# Changing a nanobody against BrxF, one residue at a time

The target was the BREX-3 system P-loop-containing protein BrxF from Methylophaga sp.

Target sequence: MSVLISQPKNIKKELIKSLESGSLRASNLILLAVKETEYQLLATQDNSNNIINLSKDIAGKLLGMSNKERKDNVPKLLASLVEECEGICWLNRIALLFEESLEIDPLKLLKKAARKKPLVVFWSGDIDAFSLSYSKPGRPDYKSYNLSELQDVQVITTYIQGVNE

Starting nanobody, numbered sequentially rather than by an antibody scheme: EVQLAESGGGLVEPGGSLRLSCAASGRTSSIFSMGWGRQAPGKQRELVATIKSSGSTNYVDSVKGRFTISRDNAKNTVYLQMNSLKPEDTAVYYCNAIVRRNNYFRYISWGQGTQVTVSS

Structure prediction before any mutation:
Amino acid sequence: MSVLISQPKNIKKELIKSLESGSLRASNLILLAVKETEYQLLATQDNSNNIINLSKDIAGKLLGMSNKERKDNVPKLLASLVEECEGICWLNRIALLFEESLEIDPLKLLKKAARKKPLVVFWSGDIDAFSLSYSKPGRPDYKSYNLSELQDVQVITTYIQGVNE
Amino acid sequence: EVQLAESGGGLVEPGGSLRLSCAASGRTSSIFSMGWGRQAPGKQRELVATIKSSGSTNYVDSVKGRFTISRDNAKNTVYLQMNSLKPEDTAVYYCNAIVRRNNYFRYISWGQGTQVTVSS
Repeated sequence: MSVLISQPKNIKKELIKSLESGSLRASNLILLAVKETEYQLLATQDNSNNIINLSKDIAGKLLGMSNKERKDNVPKLLASLVEECEGICWLNRIALLFEESLEIDPLKLLKKAARKKPLVVFWSGDIDAFSLSYSKPGRPDYKSYNLSELQDVQVITTYIQGVNE
Repeated sequence: EVQLAESGGGLVEPGGSLRLSCAASGRTSSIFSMGWGRQAPGKQRELVATIKSSGSTNYVDSVKGRFTISRDNAKNTVYLQMNSLKPEDTAVYYCNAIVRRNNYFRYISWGQGTQVTVSS
């Protein structure tokens, strides 16, 4: 289990260290709970061709699919996009994965997609000292993960709700 | 490394009180903040209260006025005084500490949890 709280100026250093050690895990998944501008800077400095906007990049392929077809194909489409990356794969706009109609666990899917290649994901949801969450309780797209129980995932964050000033 | 051990949980009637303790051991001088969270059956784990080394505290709205977090620096222990307990406070309560590793990085350590049951 690994949750690192970093100052913005040190994110790149910690990311590189985490990527170098990732081969020792079953999954090379890194979640960046940082400002979007910080994520974008890191991704474009590395390789702009390996940036995946998930919602945008698969929208056309989902046209006309039923919910069942989307459930079967979204994981395959994500895996295909990750396969095409040359080196580190940078993923954002993952809201689609949290849609109730897909009936998938977004974190399990992301870990699976990161098994063969490093996958760095911009996390636009919330983080506090106990949980990583998307959306709000009671909403159909809500998901929450206990930080203490995460396996094969590195979380790097610049903030912790309820602790930061 | 910092290790955390919770105690003080138990069964209490609605309106009653309990005091939870979280004893920290190891590299305790590096602790930046400590806090409490809880997880009710079938629900997500949620933050309850935090206390920084400066003494500054924060609470989730549902416990304000009923719960008080405090610390004893000599014992490296934080407490959660829980008054006016309600059945919806029933949960496993977990301690956490945010720990400075060096000048650049912090990490989070969690305890194993202690059960609080509020039942009529």

Every structure and every effect on binding that we will discuss was computed, not measured.

## Y107K

We began in CDR3 with Y107K, which was predicted to bind far more weakly than its parent, the starting design. The nanobody's Tyr107 had only grazed the target's Val3, yet with lysine the complex could not be modelled reliably. So faint a contact hardly explains so large a loss.

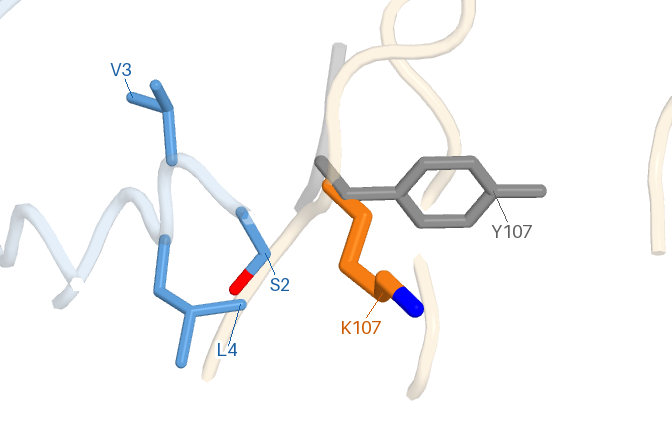
Y107K beside target Ser2, Val3 and Leu4, with the old side chain gray, the new one orange and the target's residues blue. Each close-up shows one of several predicted models, with close polar atoms joined by dashes; the description keeps to bonds found in a majority of the models.

## Y104F

Y104F, also in CDR3, was computed to be strongly unfavorable. Tyr104 had rested against Asn10 in a target helix, and the phenylalanine design had no dependable pose. Only a hydroxyl separates these side chains, so a polar tip may suit that polar neighbor, although no hydrogen bond was seen.

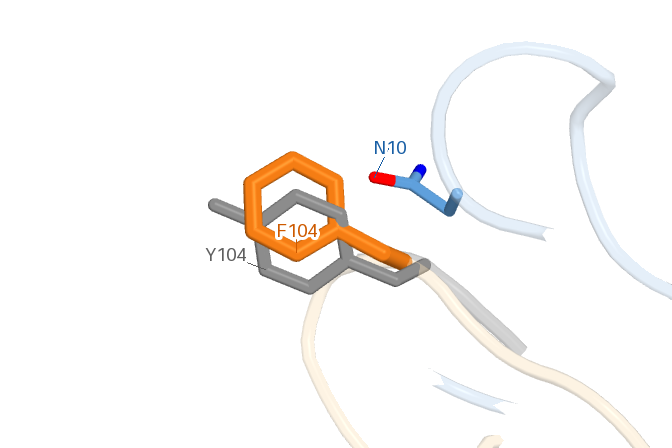
Y104F with target Asn10.

## F32N

With F32N, in CDR1, predicted binding was stronger. Phe32 had leaned on the target's Val163, while the smaller, polar asparagine made no lasting contact. Over in CDR3, however, Arg101 now reached target Met1 and Phe105 reached target Leu4. Perhaps removing the ring let the nanobody settle closer to the target's N-terminus. This design became the parent.

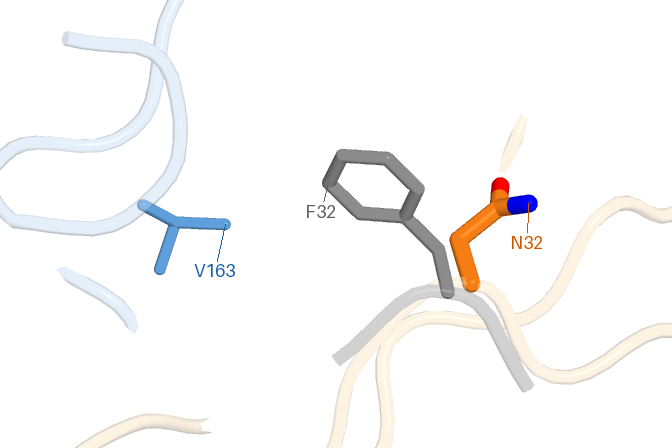
F32N with target Val163.

## Y107W

Y107W was predicted to diminish binding sharply. In the new parent, Tyr107 lay against the target's Met1, but tryptophan left the nanobody's placement uncertain. Since lysine had also fared poorly, both the size and the character of tyrosine may matter here.

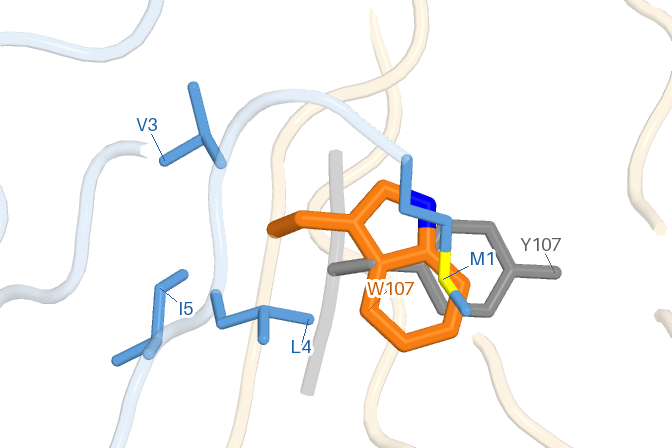
Y107W laid onto the parent's pose, with target Met1, Val3, Leu4 and Ile5.

## R101M

The CDR3 change R101M was predicted to bind more weakly. Methionine touched the target's Met1 just as arginine had, and the differences appeared elsewhere. The nanobody's Gln44 gained a hydrogen bond to target Ser144, and its Phe105 gained target Asn10 while losing Leu4. Its Thr50 slipped off target Val163, and its Arg45 lost a salt bridge to target Glu149. Those distant losses may have outweighed the gains.

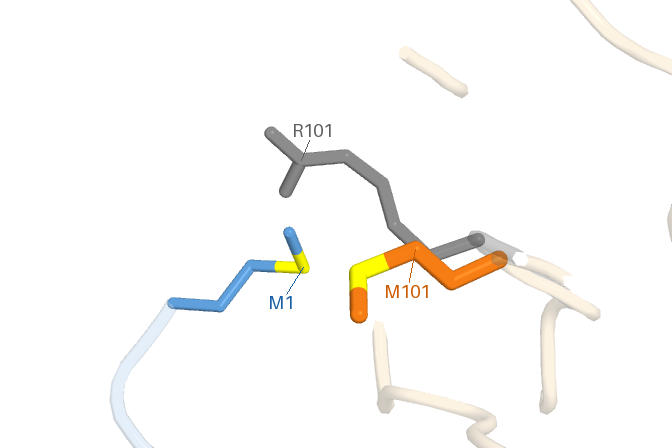
R101M with target Met1.

## R106S

For R106S, predicted binding was much stronger. Both arginine and serine packed against Ile5, in a target strand, and both made a backbone-to-backbone hydrogen bond with it. The only contact lost was between the nanobody's Thr50 and target Val163, so the contacts do not account for the gain. One possibility is that this stretch of CDR3 grips through its main chain, making a long, charged side chain a burden beside a hydrophobic residue. The new parent carried F32N and R106S.

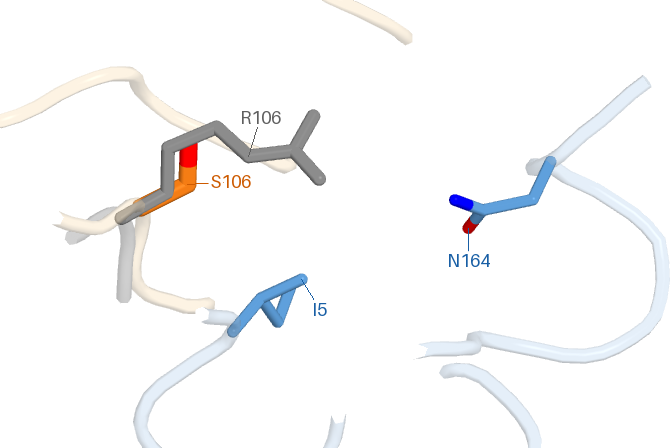
R106S with target Ile5 and Asn164.

## I108F

I108F was computed to be highly unfavorable. Ile108, in CDR3, had nestled against the target's Val3, Ile5 and Ala129, a patch of small aliphatic side chains. With phenylalanine, no convincing arrangement emerged. The ring is hydrophobic too, but was probably too bulky for the space.

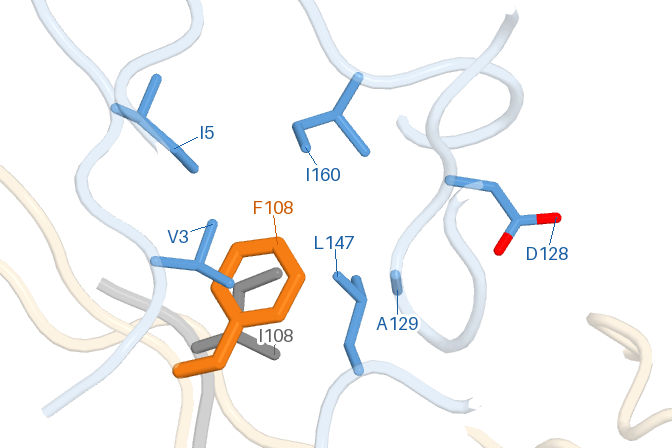
I108F with target Val3, Ile5, Asp128, Ala129, Leu147 and Ile160.

## T50L

In CDR2, T50L was predicted to bind much more weakly. Thr50 had hydrogen-bonded to the backbone of Gly162, in a loop near the target's C-terminus. Leucine, having no hydroxyl, merely touched that glycine. The nanobody's Tyr104 also lost target Lys13, and its Ile108 lost target Val3. A larger, nonpolar side chain may sit badly against exposed backbone.

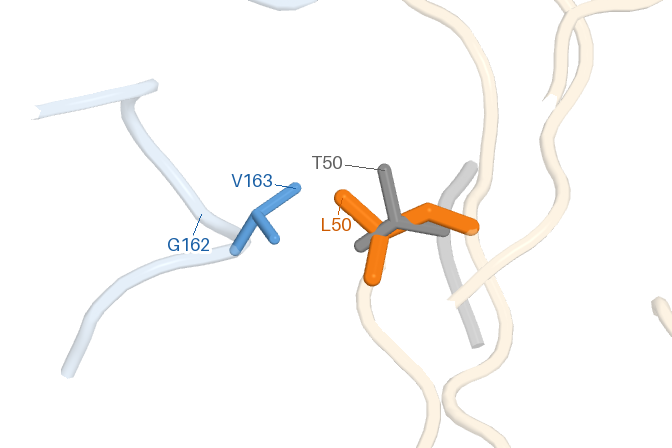
T50L with target Gly162 and Val163.

## Y107R

Y107R was predicted to diminish binding. Arginine kept tyrosine's contact with target Met1 and added one with Leu4, so touching more of the target was not enough. As with lysine, a flexible, charged chain may be a poor stand-in for tyrosine along this largely hydrophobic stretch.

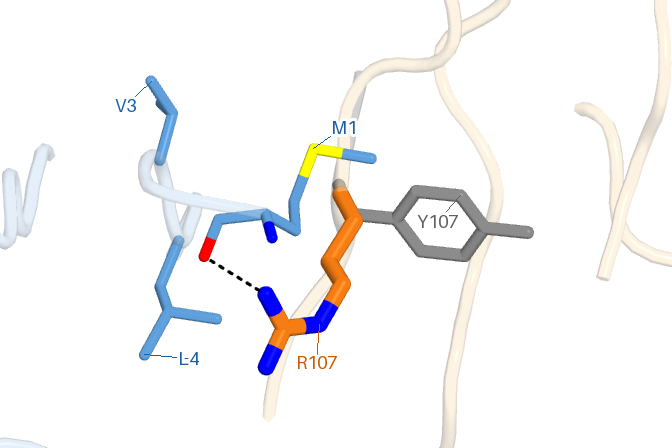
Y107R with target Met1, Val3 and Leu4.

## S106L

After S106L, predicted binding was far weaker. Serine had supplied packing and a main-chain hydrogen bond to the target's Ile5, whereas the leucine design yielded no trustworthy complex. Leucine might seem a natural partner for isoleucine, but both it and arginine trailed serine, suggesting that small size mattered more than hydrophobicity.

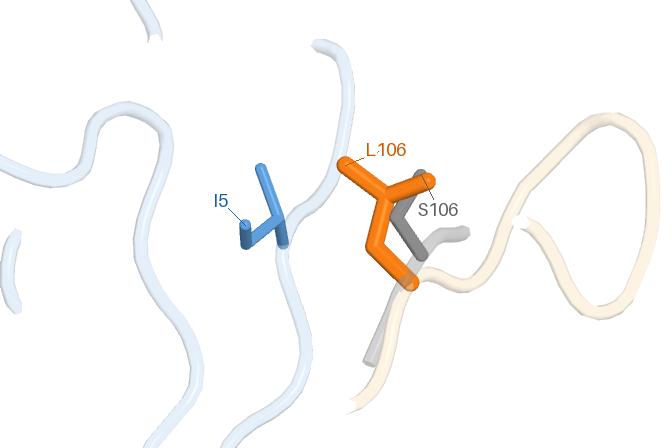
S106L with target Ile5.

## T50I

T50I was computed to be very unfavorable. Isoleucine packed against the target's Gly162 and Val163, but gave up threonine's hydrogen bond to the Gly162 backbone. It branches at the beta carbon just as threonine does, so branching alone did not suffice. Together with leucine, it pointed toward a small, polar side chain here.

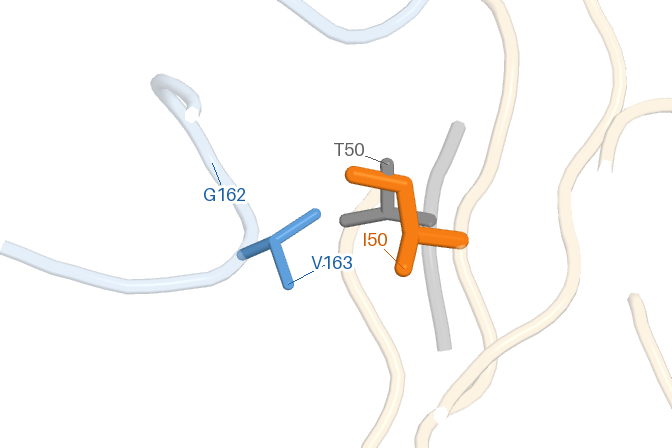
T50I with target Gly162 and Val163.

## I108L

The I108L design was predicted to bind more weakly. Leucine retained the contacts with target Val3, Ile5 and Ala129 and added a backbone-to-backbone hydrogen bond with Val3, while the nanobody's Tyr104 lost target Lys13. These isomers differ only in where they branch, so the patch appeared sensitive to shape as well as size.

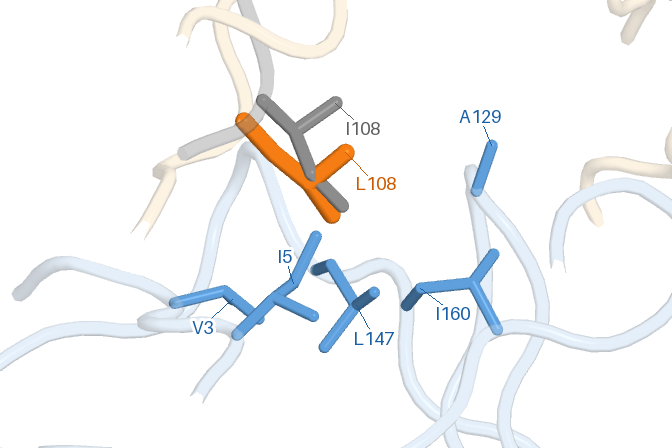
I108L with target Val3, Ile5, Ala129, Leu147 and Ile160.

## Y104K

Y104K was computed to be unfavorable. Tyr104 had spanned the target's Asn10 and Lys13, while lysine held only Asn10. Its positive charge may have been unwelcome near Lys13. Still, it kept a defined pose where phenylalanine had not, consistent with a preference for a polar end.

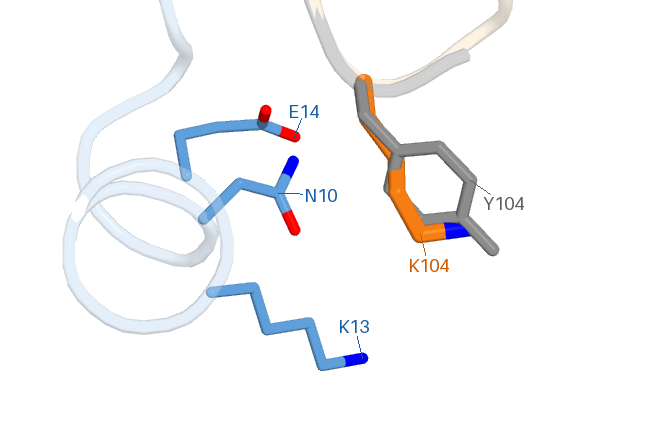
Y104K with target Asn10, Lys13 and Glu14.

## I108N

I108N was predicted to diminish binding greatly. Where isoleucine had covered the target's Val3, Ile5 and Ala129, asparagine gave no well-defined complex. An amide gives up water when buried, and these nonpolar side chains would presumably offer no hydrogen bonds in return.

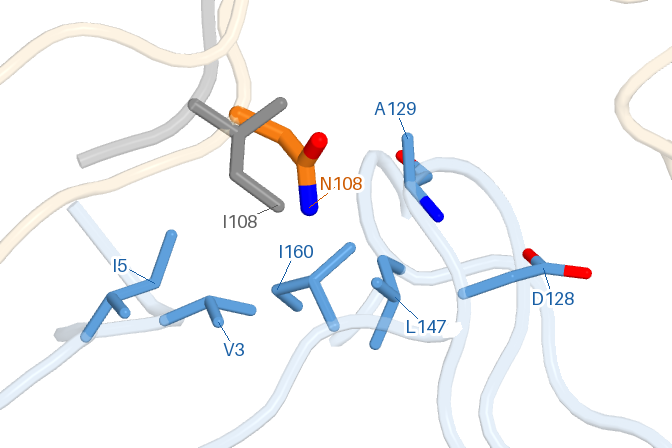
I108N laid onto the parent's pose, with target Val3, Ile5, Asp128, Ala129, Leu147 and Ile160.

## I108T

With I108T, predicted binding was much weaker. Isoleucine's packing on that same target patch gave way to an uncertain pose. Threonine preserves the beta branch but is shorter and polar, which suggests that this site needed hydrophobic volume as well as shape.

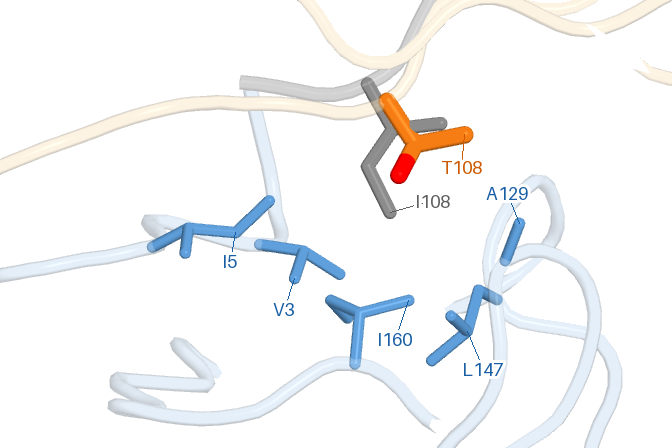
I108T laid onto the parent's pose, with target Val3, Ile5, Ala129, Leu147 and Ile160.

## I98R

I98R, in CDR3, was predicted to bind far more weakly. Ile98 had touched the target's Ile5, Ile160 and Val163, linking the two ends of that chain. The arginine design could not be placed with any assurance, plausibly because it pushed a long, charged side chain into a hydrophobic cluster.

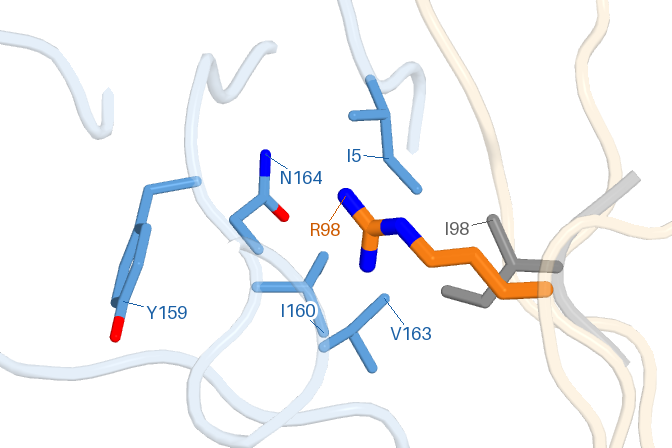
I98R laid onto the parent's pose, with target Ile5, Tyr159, Ile160, Val163 and Asn164.

## S33D

Back in CDR1, S33D was predicted to boost binding. Ser33 had just brushed the target's Val163, and aspartate formed no persistent contact. Around it, the nanobody's Leu47 gained target Gly162 and Val163, and its Ile108 gained target Ile160. Meanwhile, its Thr50 lost the hydrogen bond to Gly162, and its Lys52 lost both packing and a hydrogen bond with Val163.

The benefit seemed indirect, perhaps from the target's tail resettling into better packing. Notice that the Thr50 bond proved dispensable, so its loss alone may not explain the leucine and isoleucine results. We kept this change.

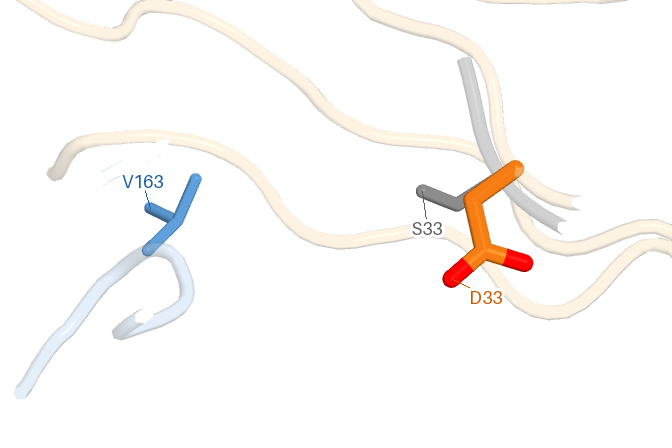
S33D with target Val163.

## F32N, R106S and S33D together

The best design combined these three changes. It was predicted to bind far more tightly than the starting nanobody, and its interface was modelled with confidence.

Final sequence: EVQLAESGGGLVEPGGSLRLSCAASGRTSSINDMGWGRQAPGKQRELVATIKSSGSTNYVDSVKGRFTISRDNAKNTVYLQMNSLKPEDTAVYYCNAIVRRNNYFSYISWGQGTQVTVSS

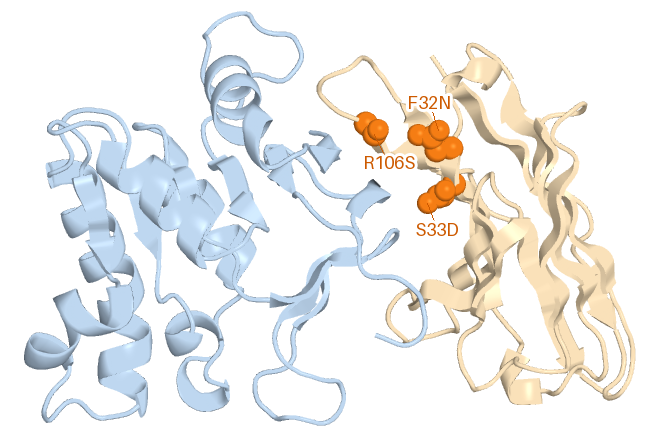
The final complex, with the target pale blue, the nanobody pale orange and the side chains that differ from the start as orange spheres.

## What the predictions favored against BrxF

The predictions favored a CDR3 fitted to the target's N-terminal strand. Isoleucine suited binder position 108, against target Val3, Ile5, Ala129 and Ile160, better than aromatic, polar or differently branched side chains. Position 98 preferred isoleucine to arginine beside target Ile5, and position 106 did best with a small serine, bonding to Ile5 through its backbone. Tyrosine beat every replacement at 107, and also at 104, where it met target Asn10 and Lys13. Arginine outdid methionine at 101.

The framework carried much of the remaining interface. The nanobody's Arg45, Leu47, Tyr94 and Trp110, with Asn96 of CDR3, surrounded target Phe130. Arg45 also hydrogen-bonded to target Ser148 and paired with Glu149, while Trp110 bonded to the backbone of target Ala129. These positions were never varied, so their preferences remained untested.

Near the target's tail, the predictions favored polar residues, with asparagine at 32, aspartate at 33 and threonine at 50. They argued against larger hydrophobic side chains at 50 and 106, against positive charge at 98, 104 and 107, and against assuming that an extra contact makes predicted binding stronger.